Nanobody design against a bacterial FeoA-like protein

The target is a bacterial ferrous iron transporter FeoA-like domain-containing protein.

Target sequence: MEERISLTEMNANEFGKVVELIGGHGMVKSLENMGIRIGTEIRKVSQQLMGGPVIVSQGNTRVAIGYGMAKRIIIEVKK

Starting nanobody, numbered sequentially along the chain: QVQLQESGGGLVQAGGSLRLSCAASGRTFSLFGMGWFRQAPGTEREFVAAIYIRSGRTYYADSVKGRFTISIDKAKNTVYLQMNSLKPEDTAVYYCAAEELGSPKDTPDYWGQGTQVTVSS

Backbone model:
């Protein structure tokens, strides 16, 4: 069973797939430059606490995403 | 646009319990998450607990995990913090915080005025 949540809601070490980016072309382009697009599979690296940078792992690469942008990245996770 | 009002603070002996409430009013349909921060004199405000309204997912600072429980009554737009096994180190002003999904901020959008919790040894 799948659930769709904001990236900020993911637990540490949870896996998920990017399914929606809520933002304009600039946000989408910035994420693509970091290797993140719809369909990208990621793992949440660390727990953040209502703020601060969100760290994800994509393959062997760690990516830091600002909290505001991370809220608008929608992830599909297994319940 | 959203106002937050805390209540339930007070003086309690170590090992005791308190329950804090935070009632949200105004344009509450836009809220994405609510939580609690605390600040003791001479220190920085620190995260305590959060709940994401739609998913129901909860998060706790390591220092309170297992002792504090955050919950929400959606019908009343009220978030609760049940604090058990209180320690003198938990003494602080507790602030309710809330955030909107659409906000680009890296910090909560709304803050309450705070409620004092004092734990005596």
């Amino acid at each position: 069973m799948e659930e769709r949540i904001s990236l900020t809601e993911m637990n540490a070490n949870e896996f998920g797939k990017v399914v929606e980016l809520i933002g304009g072309h600039g946000m989408v382009k910035s994420l693509e430059n970091m290797g993140i697009r719809i369909g990208t599979e990621i793992r949440k690296v660390s727990q953040q606490l209502m703020g601060g940078p969100v760290i994800v792992s994509q393959g062997n690469t760690r990516v830091a995403i600002g909290y505001g942008m991370a809220k608008r990245i929608i992830i599909e996770v297994k319940k | 646009q959203v106002q937050l009002q805390e209540s339930g603070g007070g003086l309690v002996q170590a090992g005791g319990s308190l329950r804090l409430s935070c009632a949200a009013s105004g344009r509450t349909f836009s809220l994405f998450g609510m939580g609690w921060f605390r600040q003791a004199p001479g220190t920085e405000r620190e995260f305590v607990a959060a709940i994401y309204i739609r998913s129901g997912r909860t998060y706790y600072a390591d220092s309170v995990k297992g002792r504090f429980t955050i919950s929400i009554d959606k019908a009343k737009n009220t978030v609760y913090l049940q604090m058990n096994s209180l320690k003198p180190e938990d003494t602080a002003v507790y602030y309710c915080a809330a955030e909107e999904l659409g906000s680009p901020k890296d910090t909560p959008d709304y803050w309450g005025q705070g409620t004092q919790v004092t734990v005596s040894s």

All structures and outcomes here are computed predictions, not experimental measurements.

Step 1. Met34Ile changes a residue in the nanobody's CDR1 that only grazes target Met50. The modelled interaction gets stronger, and this variant becomes the parent, the design on which further mutations are made. Ile34 has the same marginal contact, so the interface does not explain the gain; the branched side chain may help support the nanobody's own fold.

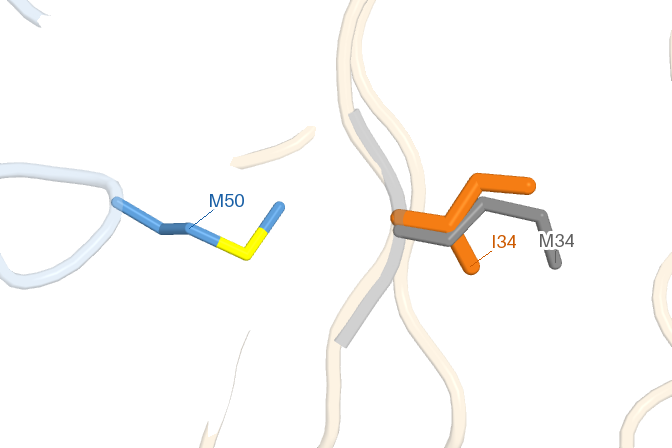
Met34Ile beside target Met50, with the old side chain in gray, the new one in orange and the target in blue. These views use one predicted model apiece and draw its polar contacts as dashes; the discussion ignores those that don't recur across predictions.

Step 2. Tyr52Phe removes the hydroxyl from a CDR2 residue that rests against target Glu9 and hydrogen-bonds to target Tyr67. Predicted binding is weaker, and the parent stays. Phe52 touches target Glu9 and Leu49, and nanobody Pro108 meets target Met50, but these contacts apparently do not make up for the lost hydrogen bond in this parent.

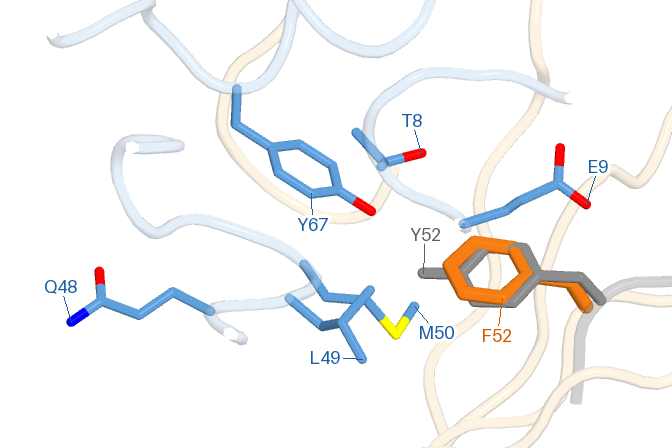
Tyr52Phe with target Glu9, Leu49, Met50 and Tyr67.

Step 3. Tyr52Arg replaces the same ring, which contacts target Glu9 and Tyr67, with a flexible, positively charged side chain. The variant scores far below the parent and is dropped. The model cannot place it reliably on the target. A charge complementary to target Glu9 seems a poor substitute for an aromatic ring here.

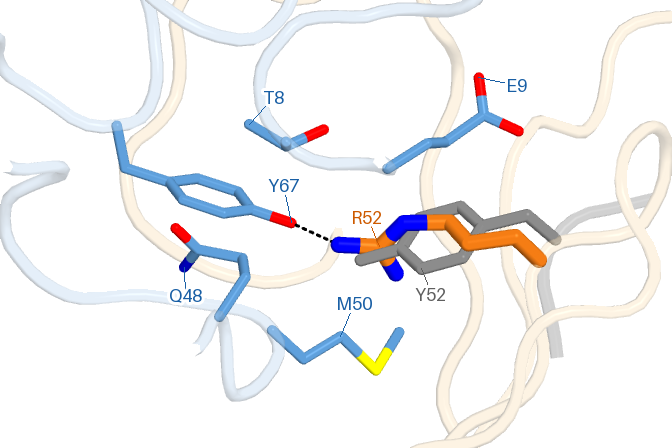
Tyr52Arg with target Glu9, Gln48, Met50 and Tyr67.

Step 4. Gly102Arg adds a long side chain in CDR3, where the glycine only brushes target Arg72. The mutation is predicted to stabilize the complex and joins Ile34 in the parent. Arg102 lies against target Ile22, while nanobody Tyr52 loses its hydrogen bond to target Tyr67. No salt bridge appears, so the benefit may come from added contact surface or a less flexible loop.

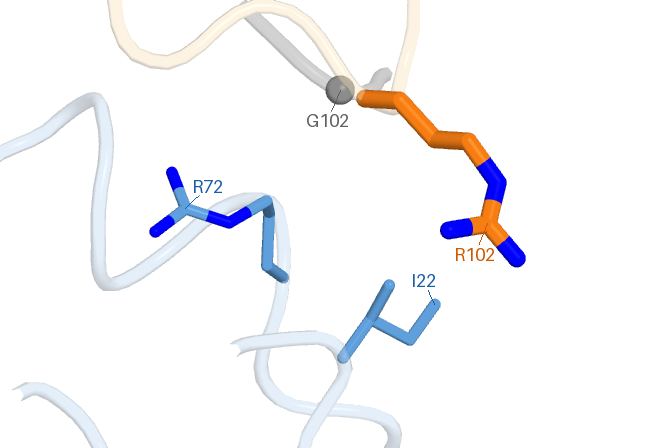
Gly102Arg with target Ile22 and Arg72.

Step 5. Lys105Ser shortens and neutralizes a CDR3 residue at the fringe of target Tyr67, Gly68 and Lys71. Predicted binding is essentially unchanged, and the parent keeps its lysine. Ser105 is just as peripheral, suggesting that neither length nor charge contributes much here.

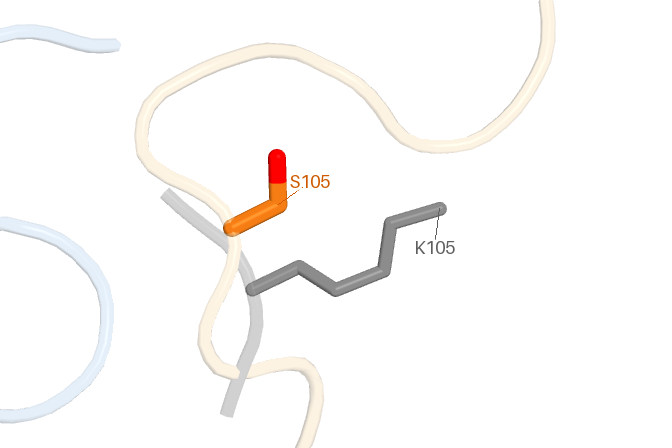
Lys105Ser, with no target residue near enough to draw.

Step 6. Tyr59Glu puts an acid in CDR2, where the tyrosine lies against target Glu9, Asn11 and Gln47 and hydrogen-bonds to Asn11 and the Glu9 backbone. The modelled interaction gets much weaker, so Tyr59 stays. Glu59 makes only a hydrogen bond to target Gln47, and nanobody Ala50 loses touch with target Met50. The likely cost is the tyrosine's combination of broad surface and polar bonding.

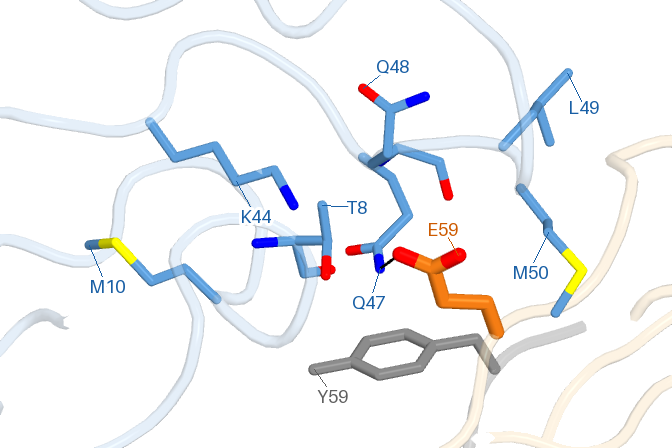
Tyr59Glu with target residues including Lys44, Gln47 and Met50.

Step 7. Ser103Asn enlarges a CDR3 residue whose backbone hydrogen-bonds to target Lys71. By the model, the variant is far less likely to bind, and it is set aside. The backbone bond persists, and nanobody Tyr52 even regains its bond to target Tyr67. The contacts do not account for the loss; perhaps the loop needs a small residue here.

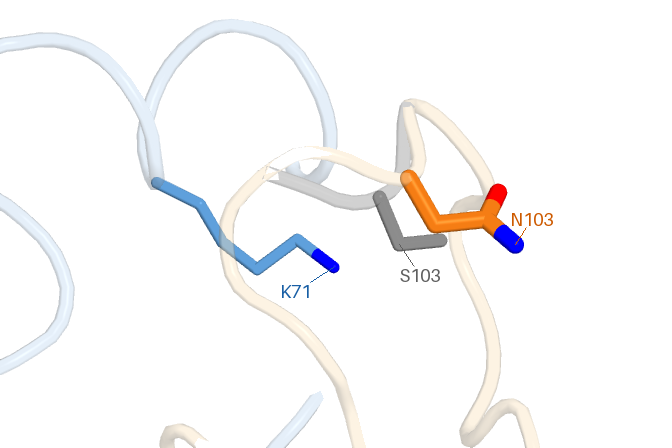
Ser103Asn beside target Lys71.

Step 8. Lys105Arg keeps the positive charge at the CDR3 position that skims target Tyr67, Gly68 and Lys71. It scores about level with the parent and is not carried forward. Arg105 makes the same faint contacts, again pointing to a side chain with little role at the interface.

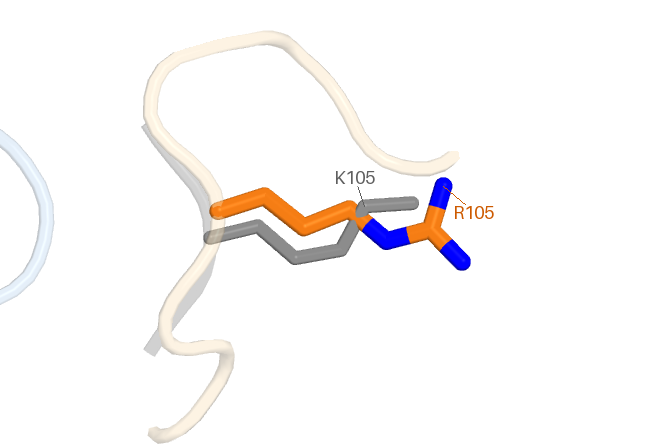
Lys105Arg, with no target residue within drawing distance.

Step 9. Asp106Asn removes the charge from a CDR3 residue that hydrogen-bonds to the backbone of target Gly68. The mutation is predicted to destabilize the complex greatly, and Asp106 is retained. Asn106 keeps that bond, but contacts shift elsewhere. Nanobody Tyr52 bonds to target Tyr67 and nanobody Leu101 reaches target Ile22, while nanobody Ala50 and Tyr59 lose their packing against target Met50 and Asn11, respectively. The negative charge may matter because it sits at the start of a target helix, where exposed backbone NH groups favor a carboxylate.

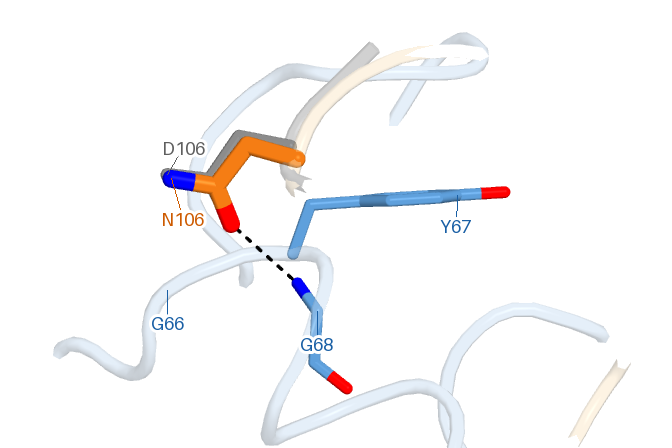
Asp106Asn with target Gly66, Tyr67 and Gly68.

Step 10. Glu99Val replaces a CDR3 residue that touches target Met50 and Tyr67, hydrogen-bonds to that tyrosine and forms a salt bridge with target Lys71. The modelled interaction holds about steady, and the parent is unchanged. Val99 retains only the Met50 contact, while nanobody Lys105 and Asp106 gain main-chain hydrogen bonds with target Gly68 and Gly52, respectively. These bonds, and no longer having to strip water from a charge, may offset the lost polar contacts.

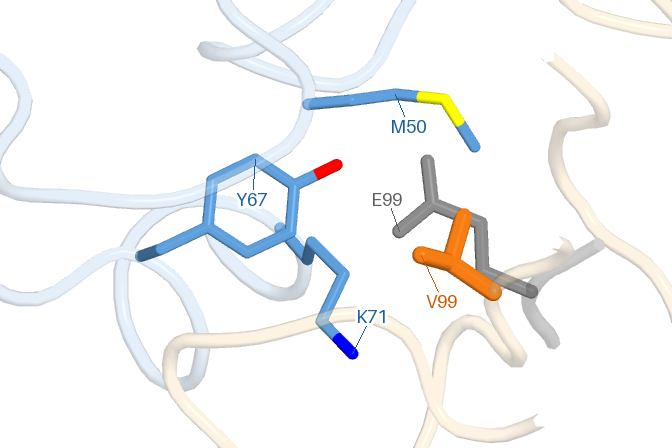
Glu99Val with target Met50, Tyr67 and Lys71.

Step 11. Tyr52Phe is made again, now in the parent carrying Arg102, where Tyr52 rests against target Glu9. Predicted binding is stronger, and Phe52 joins Ile34 and Arg102 in the parent. The ring contacts target Glu9 and Gln48, and nanobody Asp106 gains a main-chain hydrogen bond with target Gly52. In step 2, removing the hydroxyl cost a bond to target Tyr67. Here that bond is already gone, which plausibly explains why the same mutation has the opposite effect.

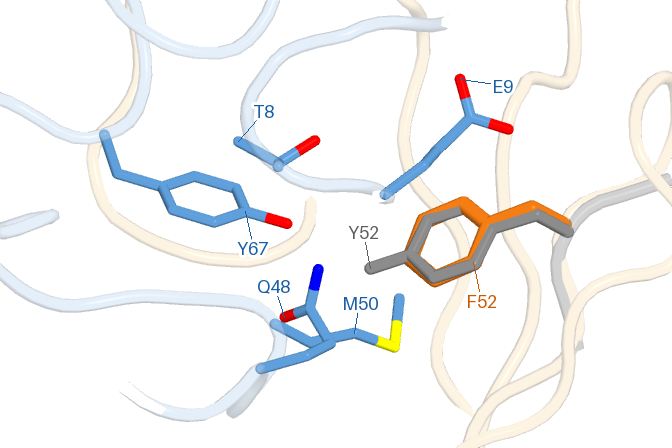
Tyr52Phe with target Glu9, Gln48, Met50 and Tyr67.

Step 12. Gly33Tyr introduces a ring in CDR1, where the glycine has only glancing contact with target Met50. The variant scores far below the parent and is discarded. Nanobody Tyr33 and Phe52 now press against Met50, and nanobody Tyr59 bonds to the backbone of target Gln48 and Leu49. However, nanobody Phe37 and Ala50 lose Met50, and nanobody Phe47 loses Leu49. The ring probably displaces this target loop from its seat against the framework.

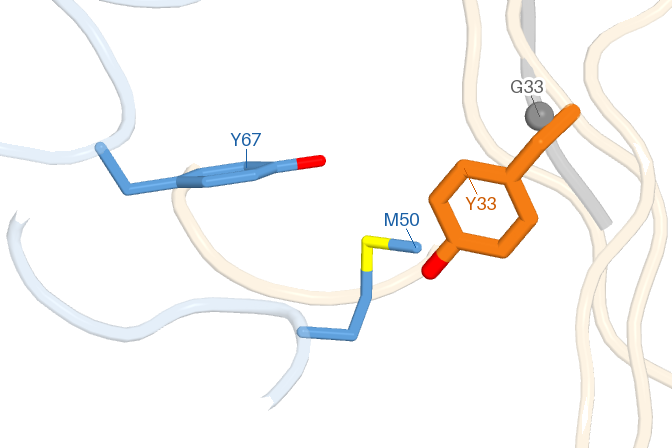
Gly33Tyr with target Met50 and Tyr67.

Step 13. Tyr59Arg replaces the CDR2 tyrosine, which now contacts target Glu9, Asn11 and Gln48 and hydrogen-bonds to Asn11 and the Glu9 backbone. Predicted binding is much weaker, so the parent stands. Arg59 touches target Gln47 and bonds to target Asn11 and the backbones of Thr8, Glu9, Met10 and Gln48, but it also sits near the positive charge of target Lys44. Nanobody Phe52 loses target Gln48, and nanobody Asp106 loses its bond with target Gly52. Repulsion and the missing ring likely outweigh the added hydrogen bonds.

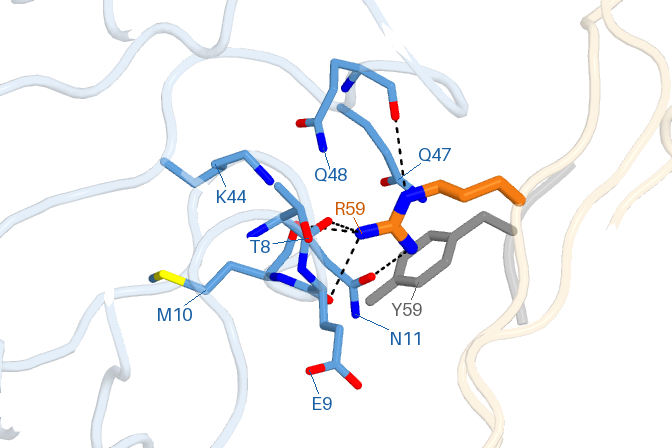
Tyr59Arg with target Thr8 through Asn11, Lys44, Gln47 and Gln48.

Step 14. Gly35Phe adds a ring at another CDR1 glycine lying just within reach of target Met50. The modelled interaction gets weaker, and Gly35 stays. Phe35 contacts Met50, but nanobody Phe47 and Ala50 no longer do, and nanobody Phe52 loses target Gln48. Nanobody Tyr59 picks up target Leu49, and nanobody Leu101 and Arg102 pick up target Ile22. As in step 12, added bulk seems to crowd the space that Met50 occupies.

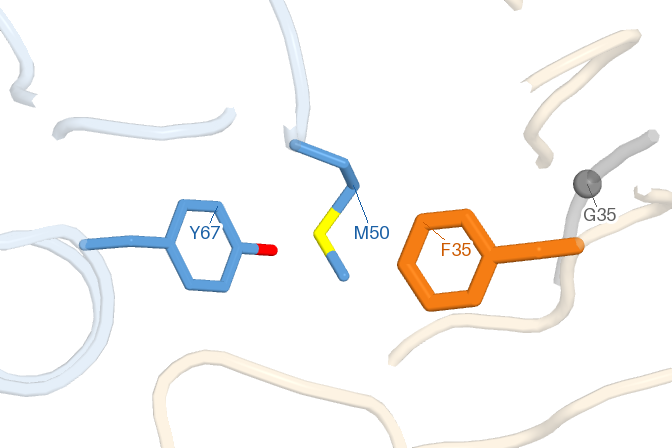
Gly35Phe with target Met50 and Tyr67.

Step 15. Asp106Leu puts a hydrophobic side chain in CDR3, where the aspartate lies against target Tyr67, hydrogen-bonds to its backbone and shares a main-chain bond with target Gly52. The model rates the variant far less likely to bind, and it is dropped. There is no dependable bound structure to inspect. Together with step 9, the result suggests that this position needs its carboxylate.

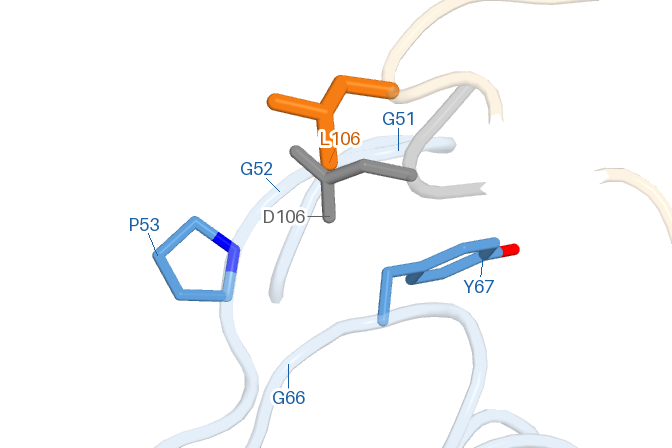
Asp106Leu with target Gly51, Gly52, Pro53, Gly66 and Tyr67.

Step 16. Gly33Leu places an aliphatic side chain at the CDR1 glycine that grazes target Met50. It is predicted to destabilize the complex severely, leaving the parent in place. The binding arrangement is too uncertain to read contacts from. Since tyrosine and leucine both fare badly, the likely problem is size, or the loss of glycine's backbone freedom.

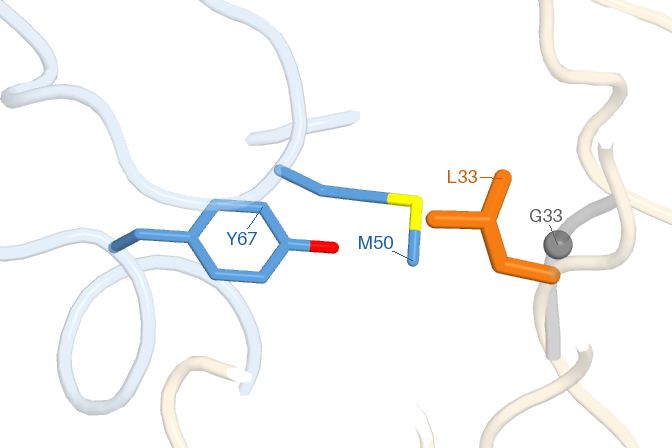
Gly33Leu with target Met50 and Tyr67.

Step 17. Arg57Lys exchanges one positive residue for another in CDR2. The arginine forms salt bridges with target Glu3 and Glu14, lies along target Ile5 and Glu9, and hydrogen-bonds to the Glu9 backbone. Predicted binding is far weaker, and Arg57 is kept. The model settles on no trustworthy placement for the variant. Lysine's compact amine probably cannot span the partners that arginine's broad guanidinium group reaches.

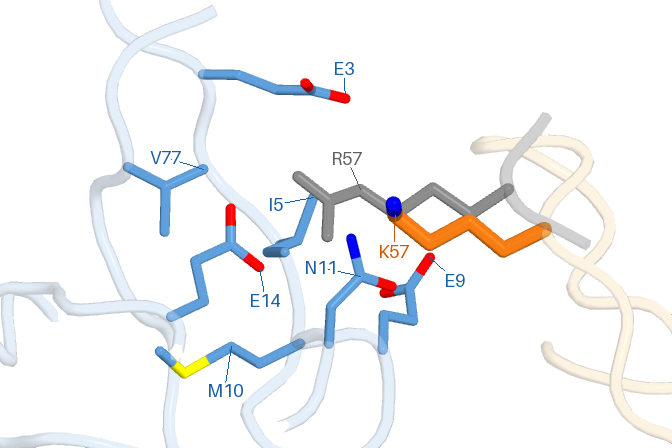
Arg57Lys with target residues including Glu3, Ile5, Glu9 and Glu14.

The best design is the one from step 11, carrying Met34Ile, Tyr52Phe and Gly102Arg. Its predicted binding is far stronger than that of the starting nanobody, and its interface is modelled with confidence.

Final sequence: QVQLQESGGGLVQAGGSLRLSCAASGRTFSLFGIGWFRQAPGTEREFVAAIFIRSGRTYYADSVKGRFTISIDKAKNTVYLQMNSLKPEDTAVYYCAAEELRSPKDTPDYWGQGTQVTVSS

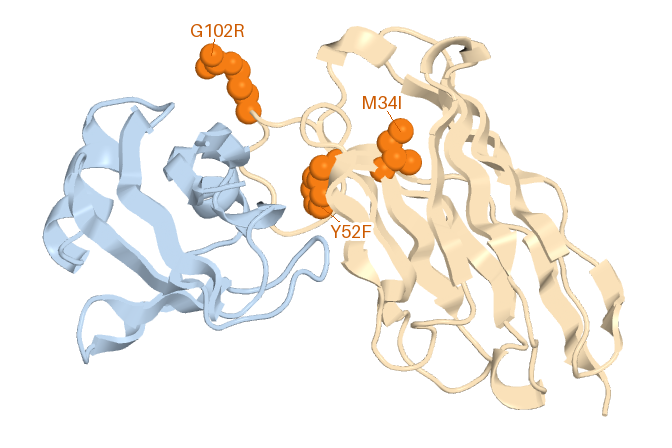
The final complex, with the target in pale blue, the nanobody in pale orange and the side chains that differ from the start as orange spheres.

Against the target's acidic patch of Glu3, Glu9 and Glu14, the predictions favor a nanobody with arginine at 57, tyrosine at 59 and an aromatic ring at 52, with phenylalanine preferred once the tyrosine's bond to target Tyr67 is absent. Nanobody Phe32 and Ser55 also contact target Glu9, though neither is tested. Target Met50 sits against nanobody Phe37, Phe47 and Ala50, and appears best accommodated when nanobody positions 33 and 35 remain glycine.

Along the target helix bearing Tyr67 and Lys71, the model favors a CDR3 with aspartate at 106 and serine at 103. Position 105 tolerates serine or arginine, and 99 accepts valine. Nanobody Ile34 and Arg102 are favored for less certain reasons: Ile34 hardly meets the target, and Arg102's contact with target Ile22 is absent from the final model.

The predictions argue against bulky side chains facing target Met50, against charged replacements for the nanobody's rings at 52 and 59, and against even conservative swaps at its positions 57, 103 and 106.